A nanobody against a cyclic nucleotide-gated potassium channel

The target is a cyclic nucleotide-gated potassium channel from Granulosicoccus, and the chain used here may be a single domain of it. The site combines helices, rich in charged side chains with some hydrophobic ones among them, and neighbouring strands.

Target sequence: MSIEDEYEILSRIELFESLESVQLKRLIFVSQRYQLQAGEYLFRQNDACNRVFAILQGECSVLVNTNHGEIALAVQGVGDLVGEMAAISGEPRNASIRANTACEVIGFEASDFISTVTNHPDTALMMMKILSERMAILRRQLDTLRNKQLNQ

Starting nanobody sequence: QVQLQESGGGLVMTGGSLRLSCAVSGRTRSLKLLAWFRQAPGKEREFVSGMRANGGSTYSADSVKDRFTISRDKTKNTVYLQMNSLKPEDTAVYYCAAVTLSLFGPVDNADNYYYWGQGTQVTVSS

In silico complex, binder last:
Amino acid sequence: MSIEDEYEILSRIELFESLESVQLKRLIFVSQRYQLQAGEYLFRQNDACNRVFAILQGECSVLVNTNHGEIALAVQGVGDLVGEMAAISGEPRNASIRANTACEVIGFEASDFISTVTNHPDTALMMMKILSERMAILRRQLDTLRNKQLNQ
Amino acid sequence: QVQLQESGGGLVMTGGSLRLSCAVSGRTRSLKLLAWFRQAPGKEREFVSGMRANGGSTYSADSVKDRFTISRDKTKNTVYLQMNSLKPEDTAVYYCAAVTLSLFGPVDNADNYYYWGQGTQVTVSS
């Protein structure tokens, strides 16, 4: 995959929408590439967080460990950021990422990712908007579940 | 932050075809799931077809699996439902739905979709 193809995919990520091309290309320049076979883990729950990833090709599952084994929470595909919340919080990975297909991913050092977000005010504002929307959606889903419990 | 507007409904004869469109606006780069649901008079809303916004994987209810196809044109920010071999039982209001958070849960559960259009009527006559 060419650097131009990587730029096209990454420039469509909502968080990076307000970055100028030189800023995003600089982040791409210092990044690393990873290849995963189907079934391979990019990282596991409770691993230390040192990188944020974006999916360039393929599909991955977000998994968590439970008393009944590992369960899938979500699916991530091309143009999705993976692992950005742990980088922001500074906490260990709260989920595992496993390839469903052969995947190509690009990885950024957590410090480079955080610097990019915090040194560009429009990017920081976009992160706040994304988080605020996620909170609103989760609150509505929680309210739906509580209403079902109350009506039992 | 995401708005959905359906179009393309109408009256069609049994065996005919129709393509529904859903214009998606707002923060469309965050979309994770997109789907079509339908509701016939006196019935509960039911899943028709859905897709992952970035992965291309699609899912369809058994009753429409070989007849209806969901697709997306990212450049036009439009979701389509191609409906072939239409039957009177397909008569319903069709709704476009979306969500920007891909948490676990069945893709066919309406409660998992946060954003909804106003609906478009499809009527299949004998």
């Amino acid at each position: 995959m060419s650097i131009e193809d990587e730029y096209e995919i990454l420039s469509r990520i909502e968080l990076f929408e307000s970055l100028e091309s030189v800023q995003l290309k600089r982040l791409i320049f210092v990044s690393q590439r990873y290849q995963l076979q189907a079934g391979e883990y990019l990282f596991r729950q409770n691993d230390a967080c040192n990188r944020v990833f974006a999916i360039l090709q393929g599909e991955c599952s977000v998994l968590v460990n439970t008393n009944h084994g590992e369960i899938a929470l979500a699916v991530q595909g091309v143009g999705d950021l993976v692992g950005e919340m742990a980088a922001i919080s500074g906490e260990p990975r709260n989920a595992s990422i496993r390839a469903n297909t052969a995947c190509e991913v690009i990885g950024f050092e957590a410090s480079d990712f955080i610097s990019t977000v915090t040194n560009h005010p429009d990017t920081a504002l976009m992160m706040m908007k994304i988080l605020s929307e996620r909170m609103a959606i989760l609150r509505r889903q929680l309210d739906t579940l509580r209403n079902k419990q109350l009506n039992q | 932050q995401v708005q959905l507007q359906e179009s393309g409904g109408g009256l069609v004869m049994t065996g005919g075809s129709l393509r529904l469109s859903c214009a998606v606006s707002g923060r469309t780069r965050s979309l994770k799931l997109l789907a079509w649901f339908r509701q016939a008079p006196g019935k509960e809303r039911e899943f028709v077809s859905g897709m992952r916004a970035n992965g291309g994987s699609t899912y369809s209810a058994d009753s429409v699996k070989d007849r209806f196809t969901i697709s997306r044109d990212k450049t036009k920010n439009t979701v389509y439902l191609q409906m072939n071999s239409l039957k009177p039982e397909d008569t319903a209001v069709y709704y476009c739905a979306a969500v920007t958070l891909s948490l676990f849960g069945p893709v066919d559960n309406a409660d998992n979709y946060y954003y909804w259009g106003q609906g478009t009527q499809v009527t299949v006559s004998s």

Residues are numbered sequentially along each chain, not by an antibody scheme. Every structure and binding outcome here is a computed prediction rather than a measurement.

At the start, the binder's CDR1 loop makes largely polar contacts. Its Arg27 forms salt bridges with target Glu14 and Glu133, its Ser30 hydrogen-bonds to target Glu14, and its Lys32 pairs with target Asp80. In CDR3, Val99, Leu101 and Tyr114 gather around target Ile137, while Thr100 and Tyr115 hydrogen-bond to target Glu133. Each round makes its replacements in the running best, initially this nanobody.

In round 1, the binder bearing Phe104→Thr is predicted to stick to the target better than the running best. The phenylalanine, in CDR3, only grazes target Leu73. Threonine lies against target Ala72, Leu73 and Ala74, hydrogen-bonds to the Ala72 backbone, and pairs its own backbone with that of Leu73. A small, β-branched residue with a hydroxyl seems to suit this strand better than a bulky ring does. Thr104 is carried forward.

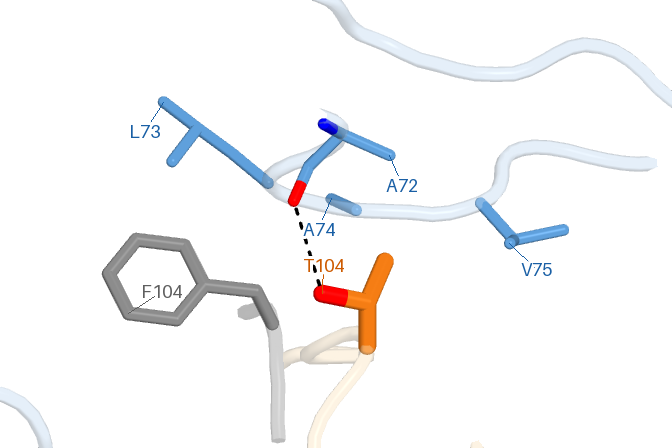
Phe104→Thr beside target Ala72, Leu73, Ala74 and Val75, with the old side chain gray, the new one orange and the target residues blue. These views use one predicted model apiece and draw its polar contacts as dashes; the discussion ignores those that don't recur across predictions.

In round 2, the binder bearing Arg29→Gly and Tyr114→Asp is expected to engage the target far less tightly than the running best does. In the running best, Arg29 hydrogen-bonds to the backbone of target Ser11 and rests on target Glu17, while Tyr114 covers target Ala136, Ile137 and Arg140. The variant cannot be placed reliably on the target. Losing either side chain could be responsible, and neither replacement is kept.

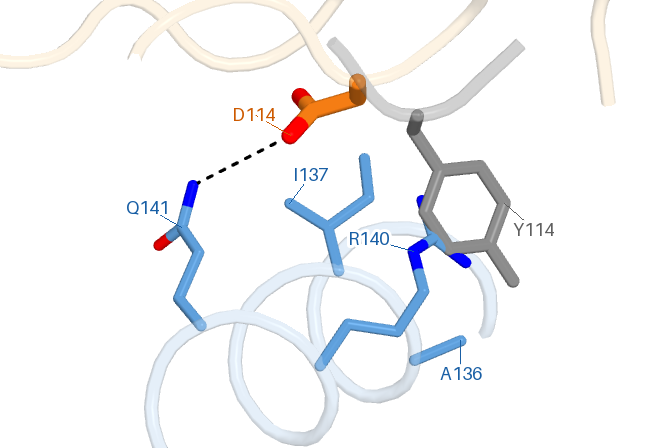
Tyr114→Asp beside target Ala136, Ile137, Arg140 and Gln141.

Asp111→Tyr, applied in round 3, yields a looser predicted binder. The CDR3 aspartate forms a salt bridge with target Lys148 and touches target Thr144. Tyrosine keeps the latter contact and gains a backbone hydrogen bond to target Arg140, but the salt bridge goes, as does the backbone bond from binder Tyr114 to that arginine. In this setting the exchange appears unfavorable, and Asp111 stays.

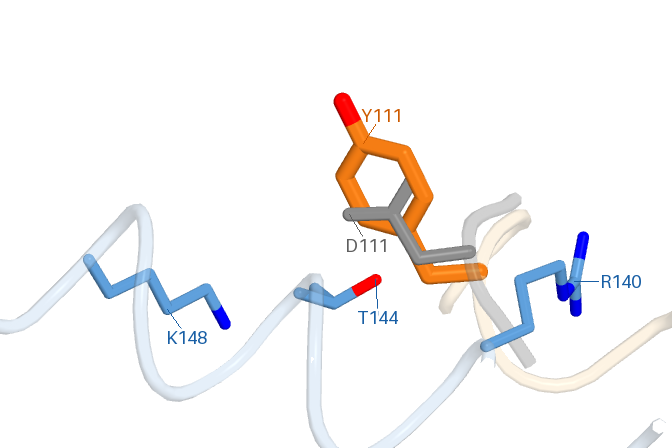
Asp111→Tyr beside target Arg140, Thr144 and Lys148.

For the Leu103→Ser variant of round 4, the modelled interface binds worse. Leu103, in CDR3, only brushes target Leu73, Ala74 and Gln141, yet serine leaves no dependable bound structure. The leucine, which is retained, may shelter this patch from water or help shape the loop.

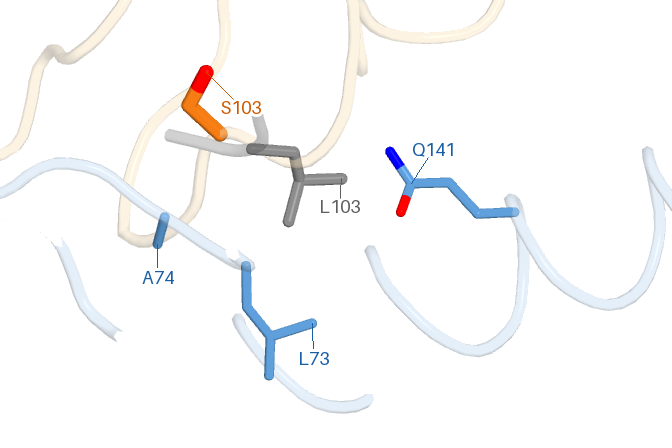
Leu103→Ser, with the variant laid onto the earlier design's pose, near target Leu73, Ala74 and Gln141.

In round 5, the variant with Ser102→Met and Tyr113→Asp shows greatly reduced predicted binding. Both original CDR3 residues make only light contact, the serine with target Ala74 and Val75 and the tyrosine with target Arg140. These contacts do not explain so large a loss, and the variant's placement is too uncertain to help. The pair is discarded.

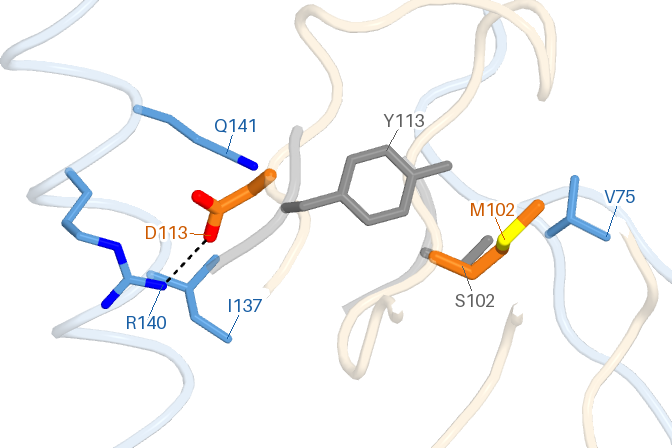
Ser102→Met and Tyr113→Asp with target Val75, Ile137, Arg140 and Gln141.

Round 6 makes Lys32→Met, and the computed call is far worse. Methionine has much of lysine's length but no charge, so it cannot form the salt bridge to target Asp80, and no convincing complex emerges. The charge pair probably anchors CDR1, and Lys32 remains.

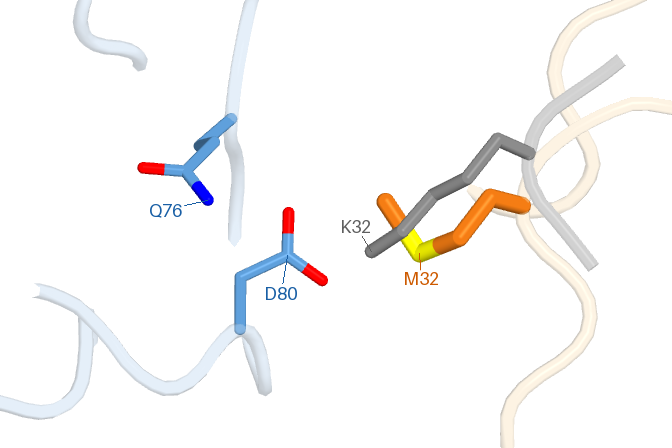
Lys32→Met beside target Gln76 and Asp80.

In round 7, the binder bearing Ser102→Val is predicted to stick about as well as the running best. Like serine, valine skims target Ala74 and Val75, and it just reaches Leu73. Binder Leu103 settles against target Gln141, while binder Val99 loses its contact with target Ile137. These shifts may offset one another, and the running best is unchanged.

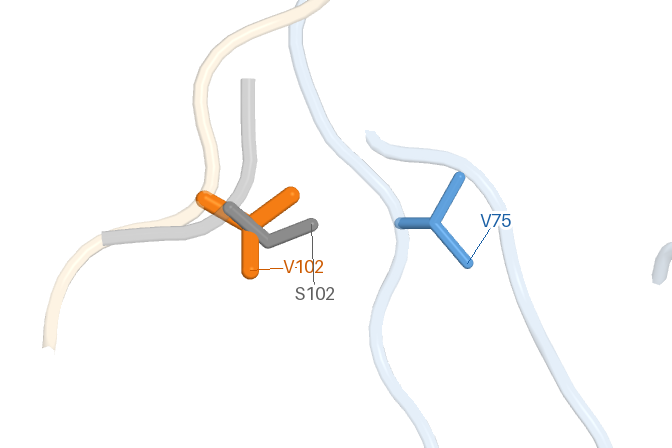
Ser102→Val beside target Val75.

In round 8, the binder bearing Arg27→Ile is expected to engage the target far less tightly. Arginine's long, positive side chain links target Glu14 and Glu133, which lie far apart in sequence. Isoleucine can pair with neither carboxylate, a likely reason that the variant finds no reliable binding position. Arg27 is kept.

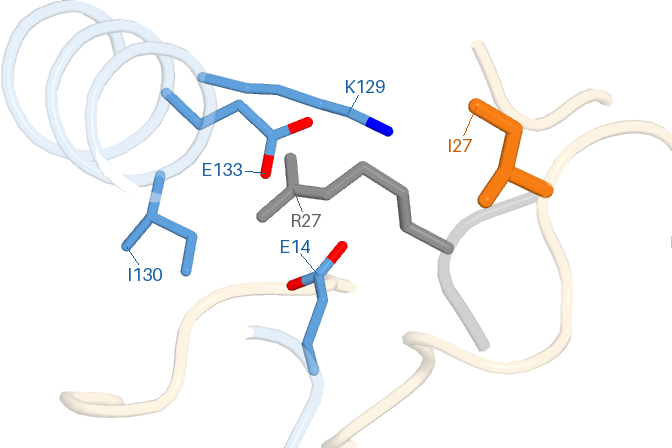
Arg27→Ile among target Glu14, Lys129, Ile130 and Glu133.

Tyr114→Trp, applied in round 9, yields a looser binder in the model. Tryptophan covers target Ala136, Ile137 and Arg140 as tyrosine does, but the backbone hydrogen bond to Arg140 disappears. The larger ring may displace the loop enough to spoil the fit, and it is not adopted.

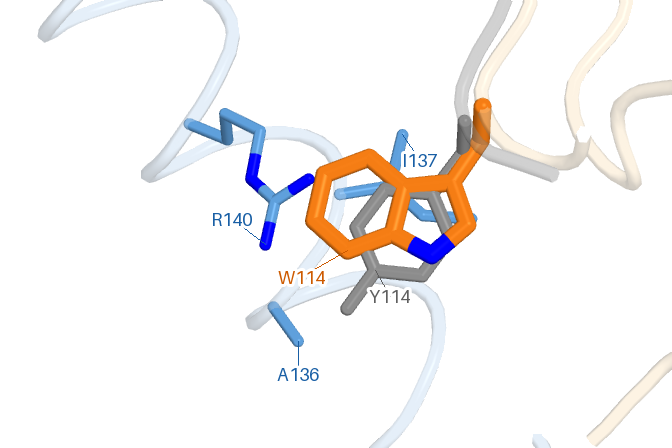
Tyr114→Trp beside target Ala136, Ile137 and Arg140.

For the Ser30→Ile and Tyr114→Phe variant of round 10, the interface is predicted to bind far worse. Isoleucine lacks the hydroxyl with which serine can bond to target Glu14. Phenylalanine keeps the ring that faced target Ile137 but also sheds a hydroxyl. With no trustworthy structure and neither replacement tried alone, the loss cannot be apportioned. Both are dropped.

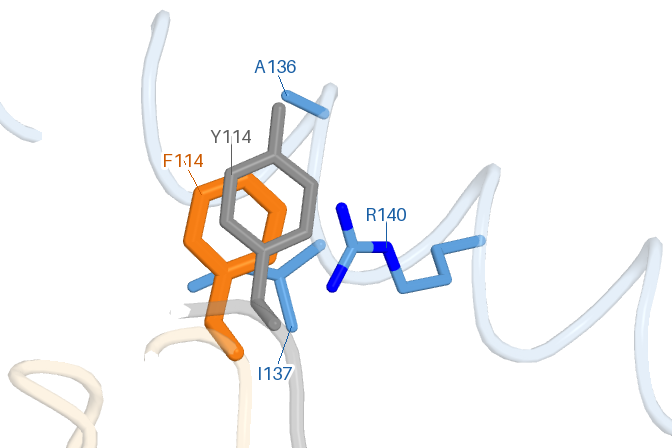
Tyr114→Phe beside target Ala136, Ile137 and Arg140.

In round 11, the variant with Arg29→Phe and Thr104→Phe shows greatly reduced computed binding. It gives up the arginine that bonds to target Ser11 and the threonine that fits along target Ala72 to Ala74, and it has no well-defined bound arrangement. This round alone cannot separate the two effects, and the running best stands.

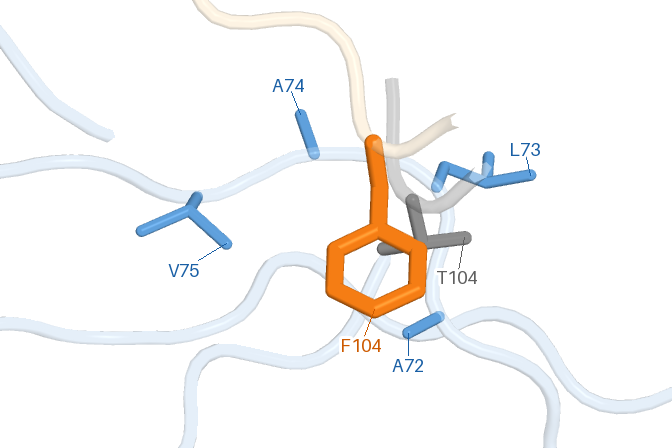
Thr104→Phe beside target Ala72, Leu73, Ala74 and Val75.

Round 12 makes Arg29→Phe alone, and the predicted call is far worse. This replacement is thus enough to unsettle the complex even with binder Thr104 present. A phenyl ring cannot donate a hydrogen bond to the backbone of target Ser11, and it probably suits the charged surroundings poorly. Arg29 stays.

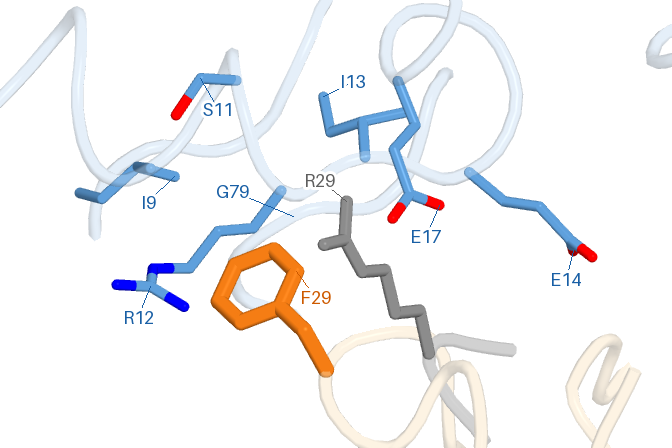
Arg29→Phe among target residues including Ser11, Arg12, Glu14 and Glu17.

In round 13, the binder bearing Tyr113→Leu is predicted to stick worse than the running best. The tyrosine makes only glancing contact with target Arg140, and the leucine variant cannot be positioned with confidence. Contacts do not explain the result, though the ring may support the shape of CDR3. Tyr113 is retained.

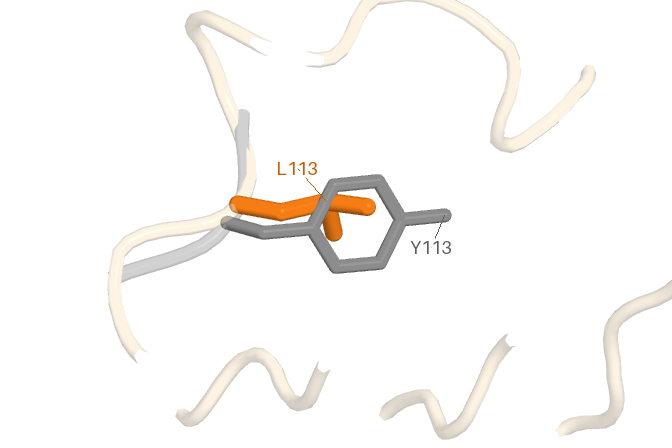
Tyr113→Leu, with no target residue close enough to be drawn.

In round 14, the binder bearing Ser102→Ala is expected to engage the target about as tightly as the running best does. Alanine touches target Ala74 and Val75 as lightly as serine, which suggests that the hydroxyl contributes little. The replacement is not carried forward.

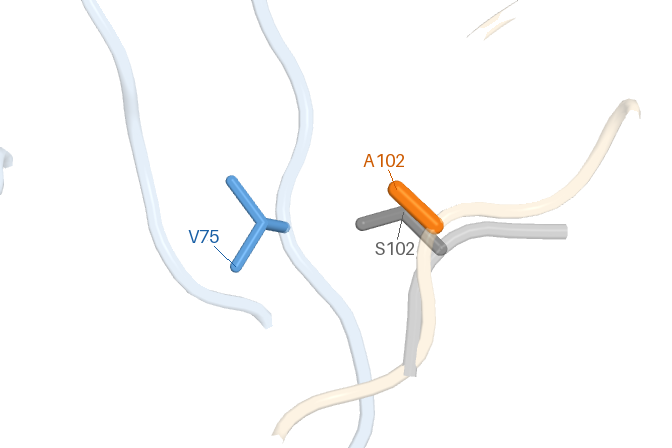
Ser102→Ala beside target Val75.

Asn112→Leu, applied in round 15, yields a tighter predicted binder. Both side chains at this CDR3 position scarcely reach target Gln141, and the gains appear elsewhere. Binder Arg27 now meets target Ile130, binder Leu103 meets target Leu138, and binder Ser102 pairs backbone to backbone with target Val75. The leucine seems to act indirectly, perhaps by reseating the loop. It joins Thr104 in the running best.

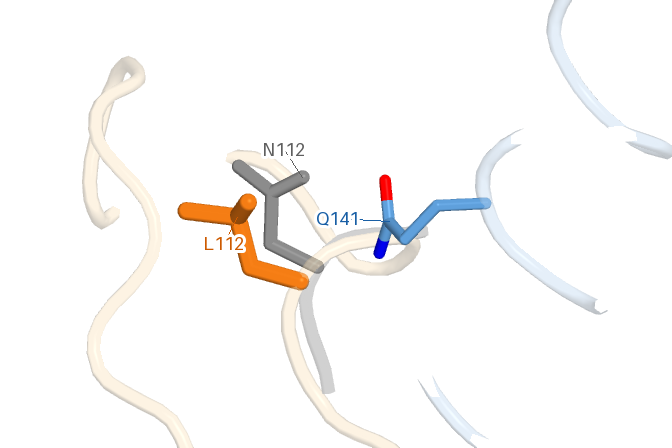
Asn112→Leu beside target Gln141.

For the Ser102→Asn and Asp111→Tyr variant of round 16, the modelled interface binds far better. Asparagine keeps the backbone pairing with target Val75 and adds packing against it. Asp111 had contacted target Gln141, Thr144 and Lys148, whereas tyrosine lies against target Arg140, makes a backbone hydrogen bond to it, and hydrogen-bonds to target Asp143. Binder Thr104 gains a backbone bond to target Gln141, and binder Leu103 shifts from target Leu138 to Ile137.

There are apparent costs in CDR1, where Arg27 leaves target Ile130, and Arg29 loses its bond to target Ser11 and approaches the like charge of target Arg12. Tyr111 alone was unfavorable in round 3, before Leu112 was present, and Asn102 is never tried alone, so neither can take sole credit. Both are kept.

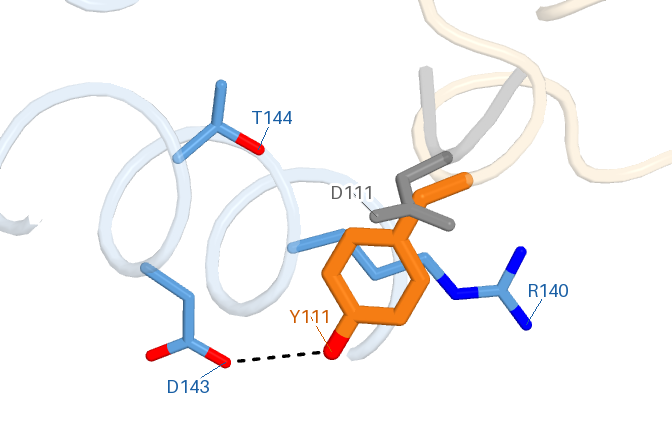
Asp111→Tyr, with the old binder laid onto the new pose, beside target Arg140, Asp143 and Thr144.

The best design overall carries Ser102→Asn, Phe104→Thr, Asp111→Tyr and Asn112→Leu, all in CDR3. It is predicted to bind far better than the starting nanobody, and its interface is modelled with confidence.

Final sequence: QVQLQESGGGLVMTGGSLRLSCAVSGRTRSLKLLAWFRQAPGKEREFVSGMRANGGSTYSADSVKDRFTISRDKTKNTVYLQMNSLKPEDTAVYYCAAVTLNLTGPVDNAYLYYYWGQGTQVTVSS

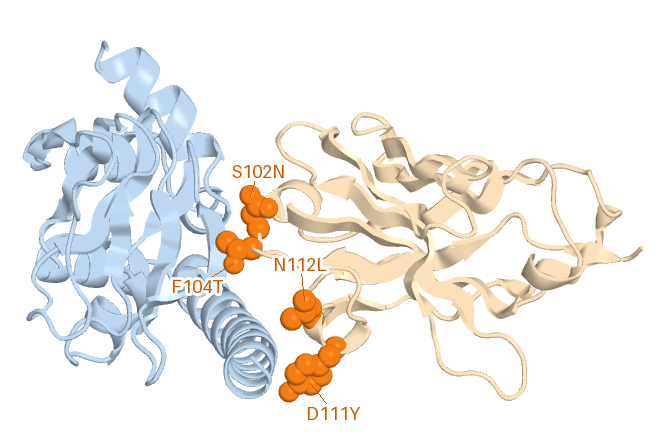
The whole final complex, with the target pale blue, the binder pale orange and the side chains that differ from the start as orange spheres.

The predictions favor a binder that meets the target's acidic residues with positive charges and hydrogen-bond donors: Arg27 between target Glu14 and Glu133, Lys32 at target Asp80, and the hydroxyls of Ser30, Thr100 and Tyr115 at the same glutamates. Around target Ile137 and Arg140, they favor nonpolar and aromatic surface from binder Val99, Leu101, Leu103, Leu112 and Tyr114. Along the target strand from Ala72 to Val75, they favor backbone pairing through compact residues, with threonine at binder position 104 and more latitude at 102. Tyr111 is favored only in the company of Asn102 and Leu112.

They disfavor the hydrophobic replacements tried at binder positions 27, 29 and 32, along with serine at 103, phenylalanine at 104, leucine at 113 and tryptophan at 114. Light contact with the target does not make a position free to change, since replacements at 103, 112 and 113 all alter predicted binding.